Researcher: An arginine on our target, a GNAT family acetyltransferase from Pseudomonadota, sits among acidic residues of the starting minibinder.

The target is: MSQNNGLVFRRAETADDFQKIFELQNQNTVAALSKNDLKEGFLSGSFTLEQLRAVNDNICIMSCFAGWDLCGYHVASTPEFNKTSPLLMQMMQQCNKINYKGKTLSEYDCFIAGPTCIAKEYRGQNIYPQLIASSFDFLKNTRNLARLRLSFASELNPRSLNAQQKNGCEIIGEFEFNAHKFMLLCLDLEDI

The starting binder is: MTREERLDQALAAAQQVFRPEPDDEEFDDKEERIAIRYTSRVIAQEVDLDEEAVLEAVRRHRREARREGAESDVLDILRSAREAAEELLEEED

Predicted starting complex, target first:
């Protein structure tokens, strides 16, 4: 099966795009389980429509479409955009203490990778790597902001840790949030 | 915050821990057991329930959901955990 089997990879752009992203997100976060509004940011795992537009303006929401169907999306954002996320603020505080290739991580231009979501019916079609590759192209060619990609995974989630390492990410540190240890992963875009 | 809001926060925290890779289909049995144990502990702490009681209730709801054909993904596990917690909170009333 071809990687470009009628799929279009592009940045989110229209109101309809954001509405579809919002709906896919909500089907795949704890928002689907609750009637109450959750706190904003990564702790809740969901963005409002306004936040989706804002994060797309910040760096991007890279999206994949099959005709009218949204197949998946990947968010890239700056550390400053995420200052209201307690988990990501803990992660970024550790970045001030980590030396990487001769500098502290905070001295690099960094972006935070994720969240990512693939619609269930489109999984297993190699869409995730293509979303990631498209986001790298955007960062390098449009923003000229492509040095360090930062992400995390729980120590209780070895499948995620192993998958990210196989894709070139390196564990460079750890941080705690809510008495739980997360591993900090880094991918230097100069190495790819 | 209300207990319901704290339960929502506990479930959100568990989802951050157990997010699968985007192309992954299901947890295996070991992954599910770890997720259930962790989620039960966080729920018990956040809503002030007995941890063992929550774990036993979550396991019961997961067994029933799996009998009815539920898959082993993070959101289905969290749905069972929410149901278990709500059951125990109703029993306190």
């Amino acid at each position: 099966m071809s990687q470009n089997n009628g799929l279009v990879f592009r940045r989110a752009e229209t109101a309809d795009d954001f509405q579809k992203i919002f709906e896919l997100q909500n089907q795949n976060t704890v928002a689907a389980l609750s009637k109450n509004d959750l706190k904003e940011g990564f702790l809740s795992g969901s963005f409002t429509l306004e936040q989706l537009r804002a994060v797309n303006d910040n760096i991007c929401i890279m999206s994949c479409f099959a005709g009218w169907d949204l197949c998946g999306y990947h968010v890239a954002s700056t550390p400053e955009f995420n200052k209201t996320s307690p988990l990501l603020m803990q992660m970024m505080q550790q970045c001030n203490k980590i030396n990487y290739k001769g500098k502290t991580l905070s001295e690099y231009d960094c972006f935070i990778a994720g969240p990512t979501c693939i619609a269930k019916e489109y999984r297993g079609q190699n869409i995730y790597p293509q979303l990631i590759a498209s986001s790298f192209d955007f960062l390098k060619n449009t923003r000229n902001l492509a040095r360090l990609r930062l992400s995390f995974a729980s120590e209780l989630n070895p499948r995620s840790l192993n998958a990210q390492q196989k894709n070139g990410c390196e564990i460079i540190g750890e941080f705690e949030f809510n008495a739980h240890k997360f591993m900090l992963l880094c991918l230097d875009l100069e190495d790819i | 915050m209300t207990r319901e809001e704290r339960l929502d926060q506990a479930l959100a925290a568990a989802q951050q821990v157990f997010r699968p890779e985007p192309d992954d289909e299901e947890f295996d049995d070991k992954e599910e057991r770890i997720a259930i144990r962790y989620t039960s502990r966080v729920i018990a702490q956040e809503v002030d329930l007995d941890e063992e009681a929550v774990l036993e209730a979550v396991r019961r709801h997961r067994r029933e959901a799996r009998r009815e054909g539920a898959e082993s993904d993070v959101l289905d596990i969290l749905r069972s955990a929410r149901e278990a917690a709500e059951e125990l909170l109703e029993e306190e009333d």

Modeller: The structures and every effect on binding here are computed predictions, not measurements. Each variant is compared with the working design, the best binder so far.

Researcher: Binder Val17, in helix 1, rests against target Ser154, Leu156, His180 and Phe182. What does Val17 to Asn do?

Modeller: Predicted binding is far weaker. Asn hydrogen-bonds to Ser154 but loses Leu156 and His180, which suggests that the bond cannot repay the lost packing.

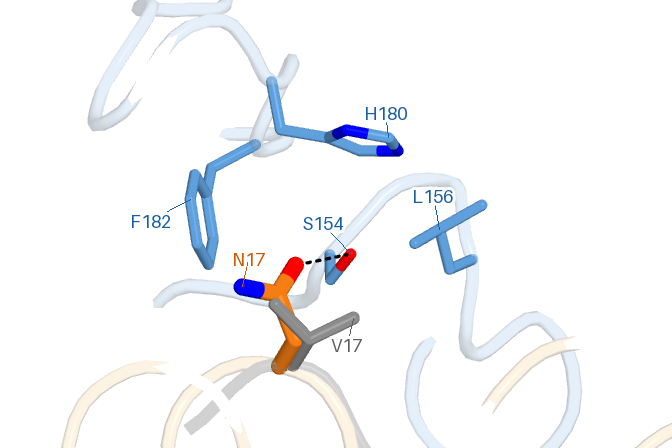
Val17 to Asn, with the old side chain gray, the new one orange, and target Ser154, Leu156, His180 and Phe182 blue. Dashes in these pictures mark polar contacts in a single prediction; a bond that most other predictions lack is treated as absent in the text.

Researcher: And Gln15 to Asn? The glutamine hydrogen-bonds to the backbone of target Asn28 and Val30, and lies against Thr29 and Val30.

Modeller: Predicted binding is about the same. The shorter Asn keeps only the Val30 packing, so those bonds seem to add little.

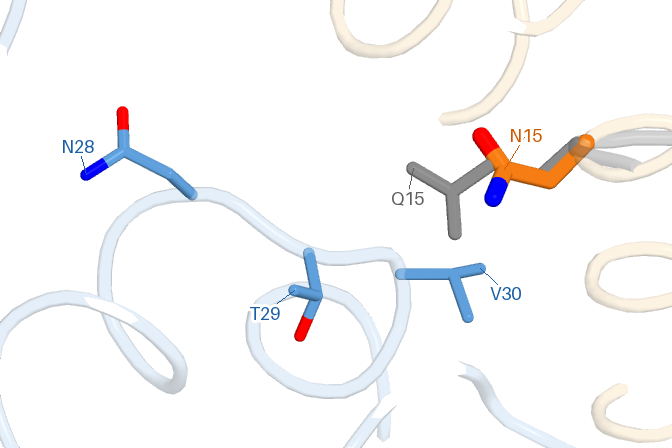
Gln15 to Asn beside target Asn28, Thr29 and Val30.

Researcher: What about Val17 to Glu, in the target patch around Leu156 and Phe182?

Modeller: That gives much weaker predicted binding. Only a hydrogen bond to target Ser154 replaces valine's packing, and binder Ile34 also loses Leu156. A charge is probably costly on this largely nonpolar surface.

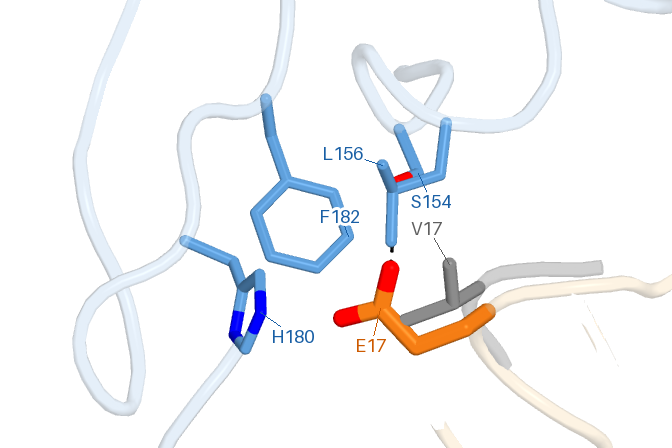
Val17 to Glu among target Ser154, Leu156, His180 and Phe182.

Researcher: In the binder's loop, Arg19 hydrogen-bonds through its backbone to target Asn157. How does Arg19 to Met fare?

Modeller: Predicted binding hardly moves. Met keeps that bond, as expected of a main-chain contact, and binder Pro22 gains a backbone bond to target Arg123.

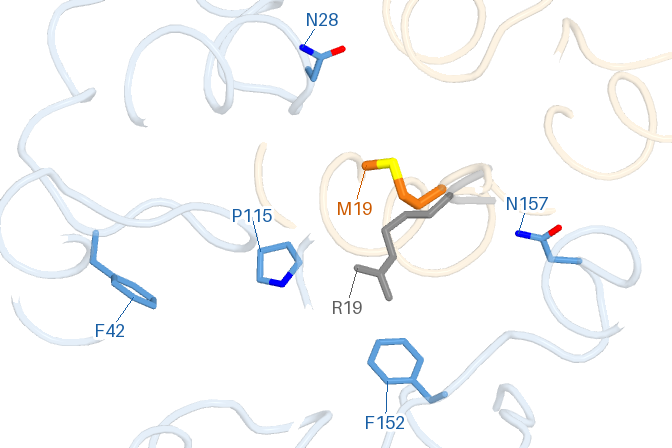
Arg19 to Met near target Phe42, Phe152 and Asn157.

Researcher: Binder Gln9, in helix 1, has no lasting contact with the target. What of Gln9 to Lys?

Modeller: There is no real change in predicted binding. Lys finds no stable partner either, which likely explains it.

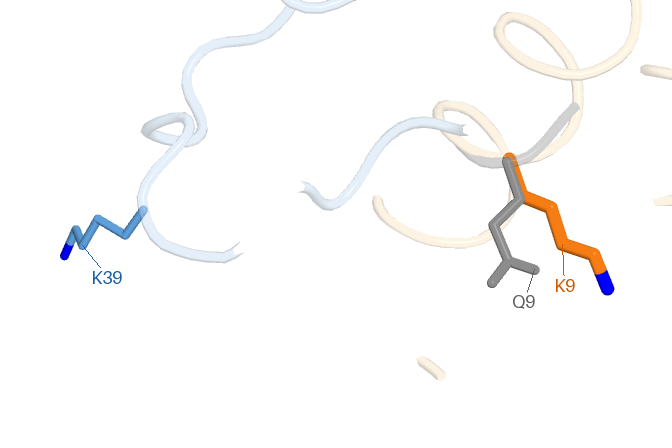
Gln9 to Lys near target Lys39.

Researcher: Does Val17 to Ala matter, given valine's packing against target Leu156 and its neighbours?

Modeller: Predicted binding is weaker, though the drop is smaller than with Asn or Glu. Ala only grazes target Ser154, Asn157, His180 and Phe182. It probably underfills the space while avoiding the cost of burying a polar group.

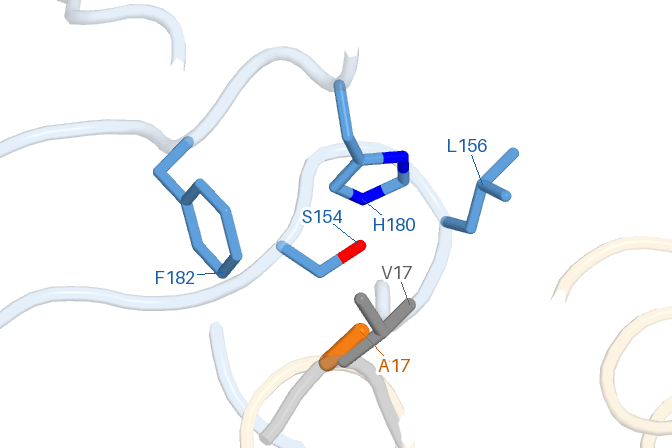
Val17 to Ala facing target Ser154, Leu156, His180 and Phe182.

Researcher: The backbone of binder loop residue Glu26 hydrogen-bonds to target Arg159. What follows from Glu26 to Asp?

Modeller: Much the same predicted binding. Asp just brushes Arg159, while binder Leu11 picks up target Val30. That backbone bond appears dispensable.

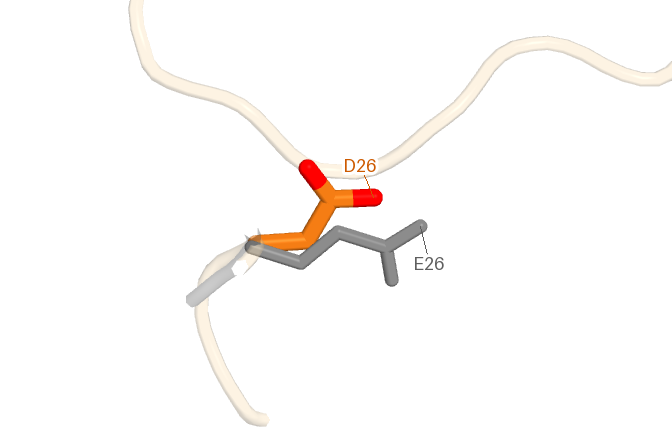
Glu26 to Asp, with no target residue near enough to draw.

Researcher: And Arg19 to Pro, where the backbone bonds to target Asn157?

Modeller: Predicted binding stays level. That bond goes, as do binder Gln15's bond to target Asn28 and binder Glu21's packing against Ala163. However, binder Val17 and Glu25 gain backbone bonds to target Asn157 and Arg159, and binder Asp73 forms a salt bridge with Lys120. Gains may offset losses.

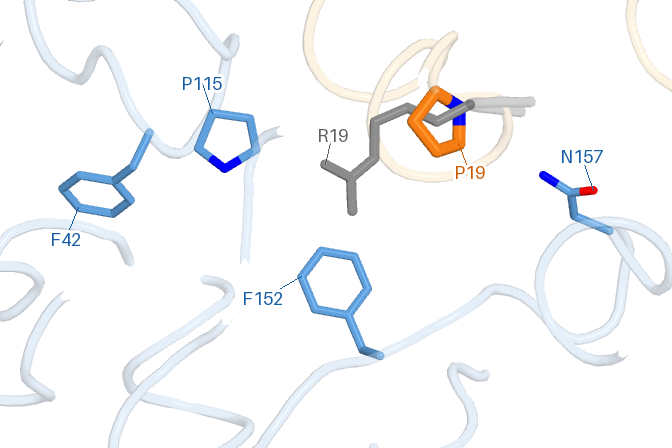
Arg19 to Pro near target Phe42, Pro115, Phe152 and Asn157.

Researcher: Binder Asp23, in the same loop, skims target Ile118, Arg123, Gly124 and Asn126 through Pro129. What does Asp23 to Glu give?

Modeller: Stronger predicted binding, so this variant replaces the starting binder as the working design. Glu lies against target Arg123 and Tyr128 and hydrogen-bonds to the backbone of Gly124, Ile127 and Tyr128. Binder Pro22 also gains a backbone bond to Arg123. The extra methylene probably brings the carboxylate within reach of the backbone NH groups.

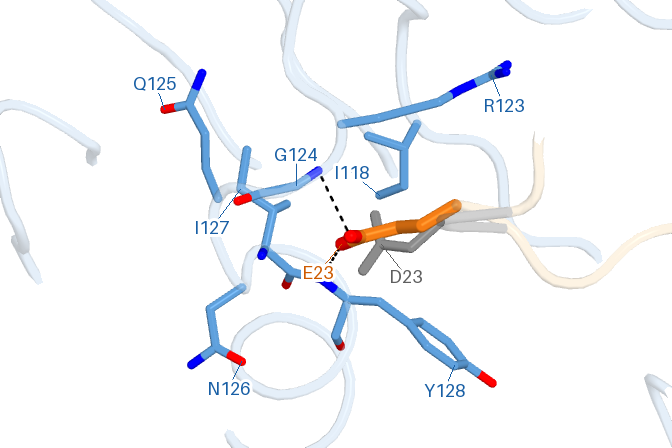
Asp23 to Glu beside target Arg123, Gly124, Ile127 and Tyr128.

Researcher: How about Val17 to His, where valine meets target Ser154, Leu156, His180 and Phe182?

Modeller: Predicted binding is weaker, so valine stays. His keeps all those partners and adds hydrogen bonds to Ser154 and, through its backbone, target Asn157. The contacts don't explain the loss; perhaps the larger, polar ring fits less comfortably.

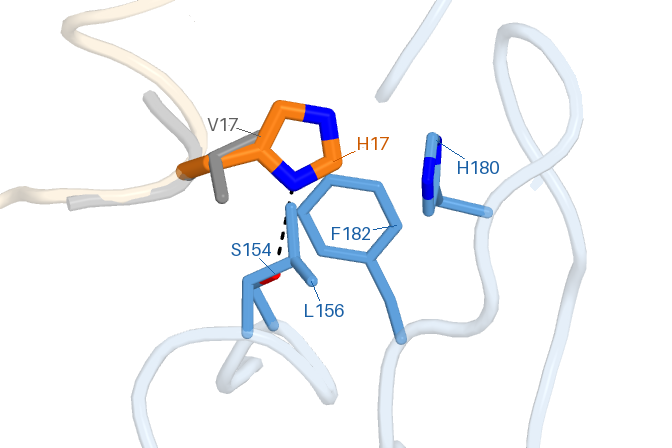
Val17 to His among target Ser154, Leu156, His180 and Phe182.

Researcher: Binder Ser72 sits in a loop without a regular target partner. What happens with Ser72 to Leu?

Modeller: Predicted binding is essentially unchanged. Some contacts shift elsewhere, but Leu engages nothing on the target, presumably being too far away.

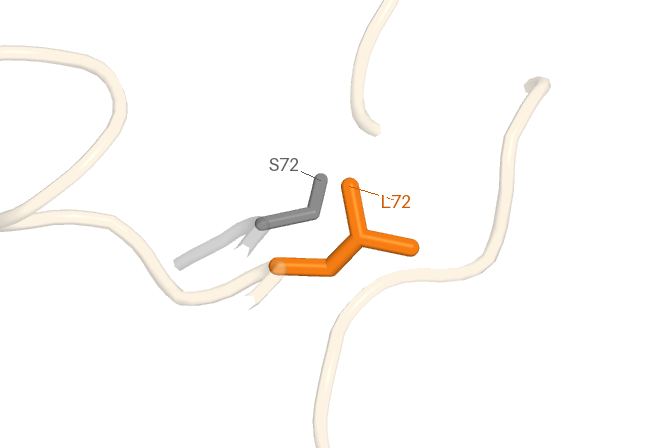
Ser72 to Leu, with no target residue within drawing range.

Researcher: And Glu5 to Met, early in helix 1, where the glutamate makes no persistent target contact?

Modeller: It leaves predicted binding about where it was. Met touches target Phe42 lightly, probably too lightly to count, and small packing changes elsewhere bring no net benefit.

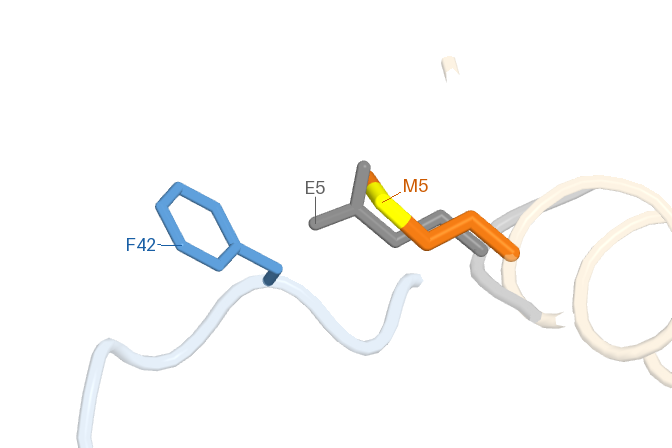
Glu5 to Met near target Phe42.

Researcher: With Glu23 in place, binder Gln15 still bonds to the backbone of target Asn28 and Val30. What does Gln15 to Asn do now?

Modeller: Again, predicted binding is similar. Asn retains just the Val30 packing, supporting the inference that those bonds are optional.

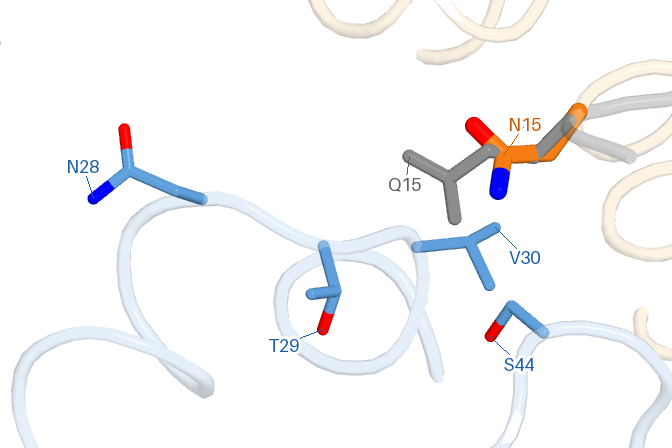
Gln15 to Asn beside target Asn28, Thr29, Val30 and Ser44.

Researcher: Binder Tyr38, in helix 2, leans on target Leu156 and His180. What about Tyr38 to Phe?

Modeller: Predicted binding holds steady, and the working design keeps Tyr. Phe meets the same residues, so the ring seems to matter more than the hydroxyl.

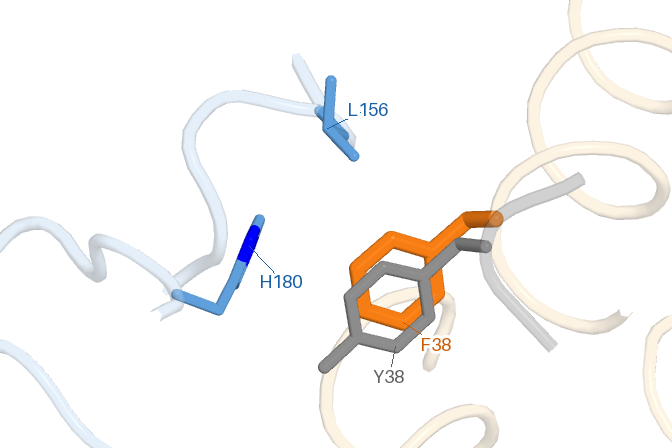
Tyr38 to Phe against target Leu156 and His180.

Researcher: In helix 1, binder Gln16 touches target Leu87. How does Gln16 to Ile turn out?

Modeller: Predicted binding is stronger, and the mutation joins the working design. Ile trades Leu87 for target Phe152 and Phe182. A branched hydrocarbon likely suits those aromatic rings better than a polar amide does.

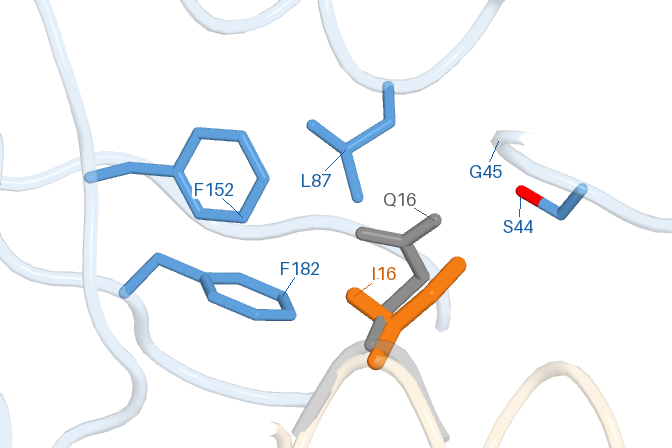
Gln16 to Ile near target Leu87, Phe152 and Phe182.

Researcher: Binder Ala13, a helical turn earlier, has no consistent target contact. What does Ala13 to Phe do?

Modeller: This mutation makes predicted binding stronger and is carried forward. The ring settles against target Phe177, Asn178, His180 and Phe182, plausibly covering surface that alanine cannot reach. Binder Glu4 and Tyr38 gain hydrogen bonds to target Asn36 and His180, and binder Glu86 a salt bridge with Lys35, which may contribute. Binder Arg19 and Asp24 lose packing against target Phe152 and Arg159.

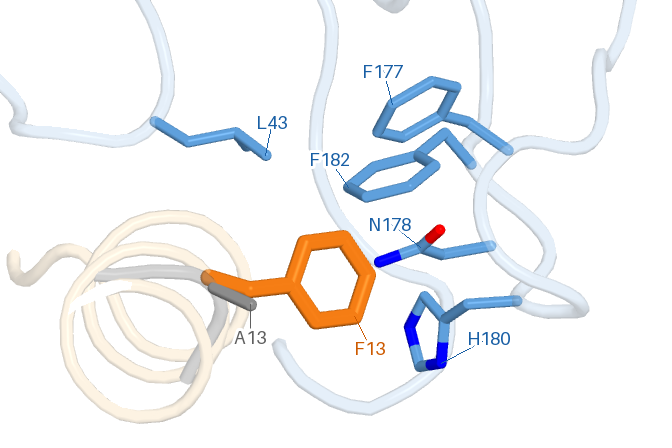
Ala13 to Phe beside target Phe177, Asn178, His180 and Phe182.

Researcher: Which design is best overall?

Modeller: The one combining Asp23 to Glu, Gln16 to Ile and Ala13 to Phe, whose predicted binding is far stronger than the starting binder's, with a confidently modelled interface.

Its sequence is: MTREERLDQALAFAQIVFRPEPEDEEFDDKEERIAIRYTSRVIAQEVDLDEEAVLEAVRRHRREARREGAESDVLDILRSAREAAEELLEEED

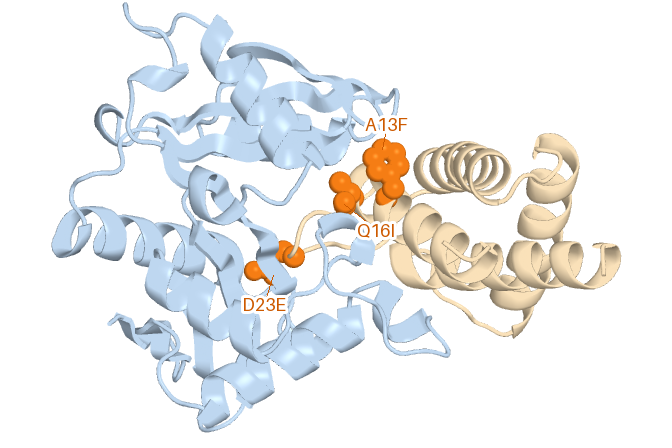
The whole final complex, with the target pale blue, the binder pale orange and the mutated side chains as orange spheres.

Researcher: So what does this target want from a binder?

Modeller: The predictions favor a nonpolar face on helix 1: an aromatic ring at binder position 13, a branched hydrophobe at 16 and a compact valine at 17. Together they cover target Phe152, Leu156, Phe177, His180 and Phe182. They also favor an acidic side chain at binder position 23 long enough to reach the backbone of target Gly124, Ile127 and Tyr128. Binder Asp24 and Glu31 form salt bridges with target Arg159, though no variant tests their worth.

The thing to avoid is a polar, charged or undersized residue at binder position 17, even when it adds a hydrogen bond. The mutations tried at binder positions 5, 9, 15, 19, 26, 38 and 72 make little predicted difference.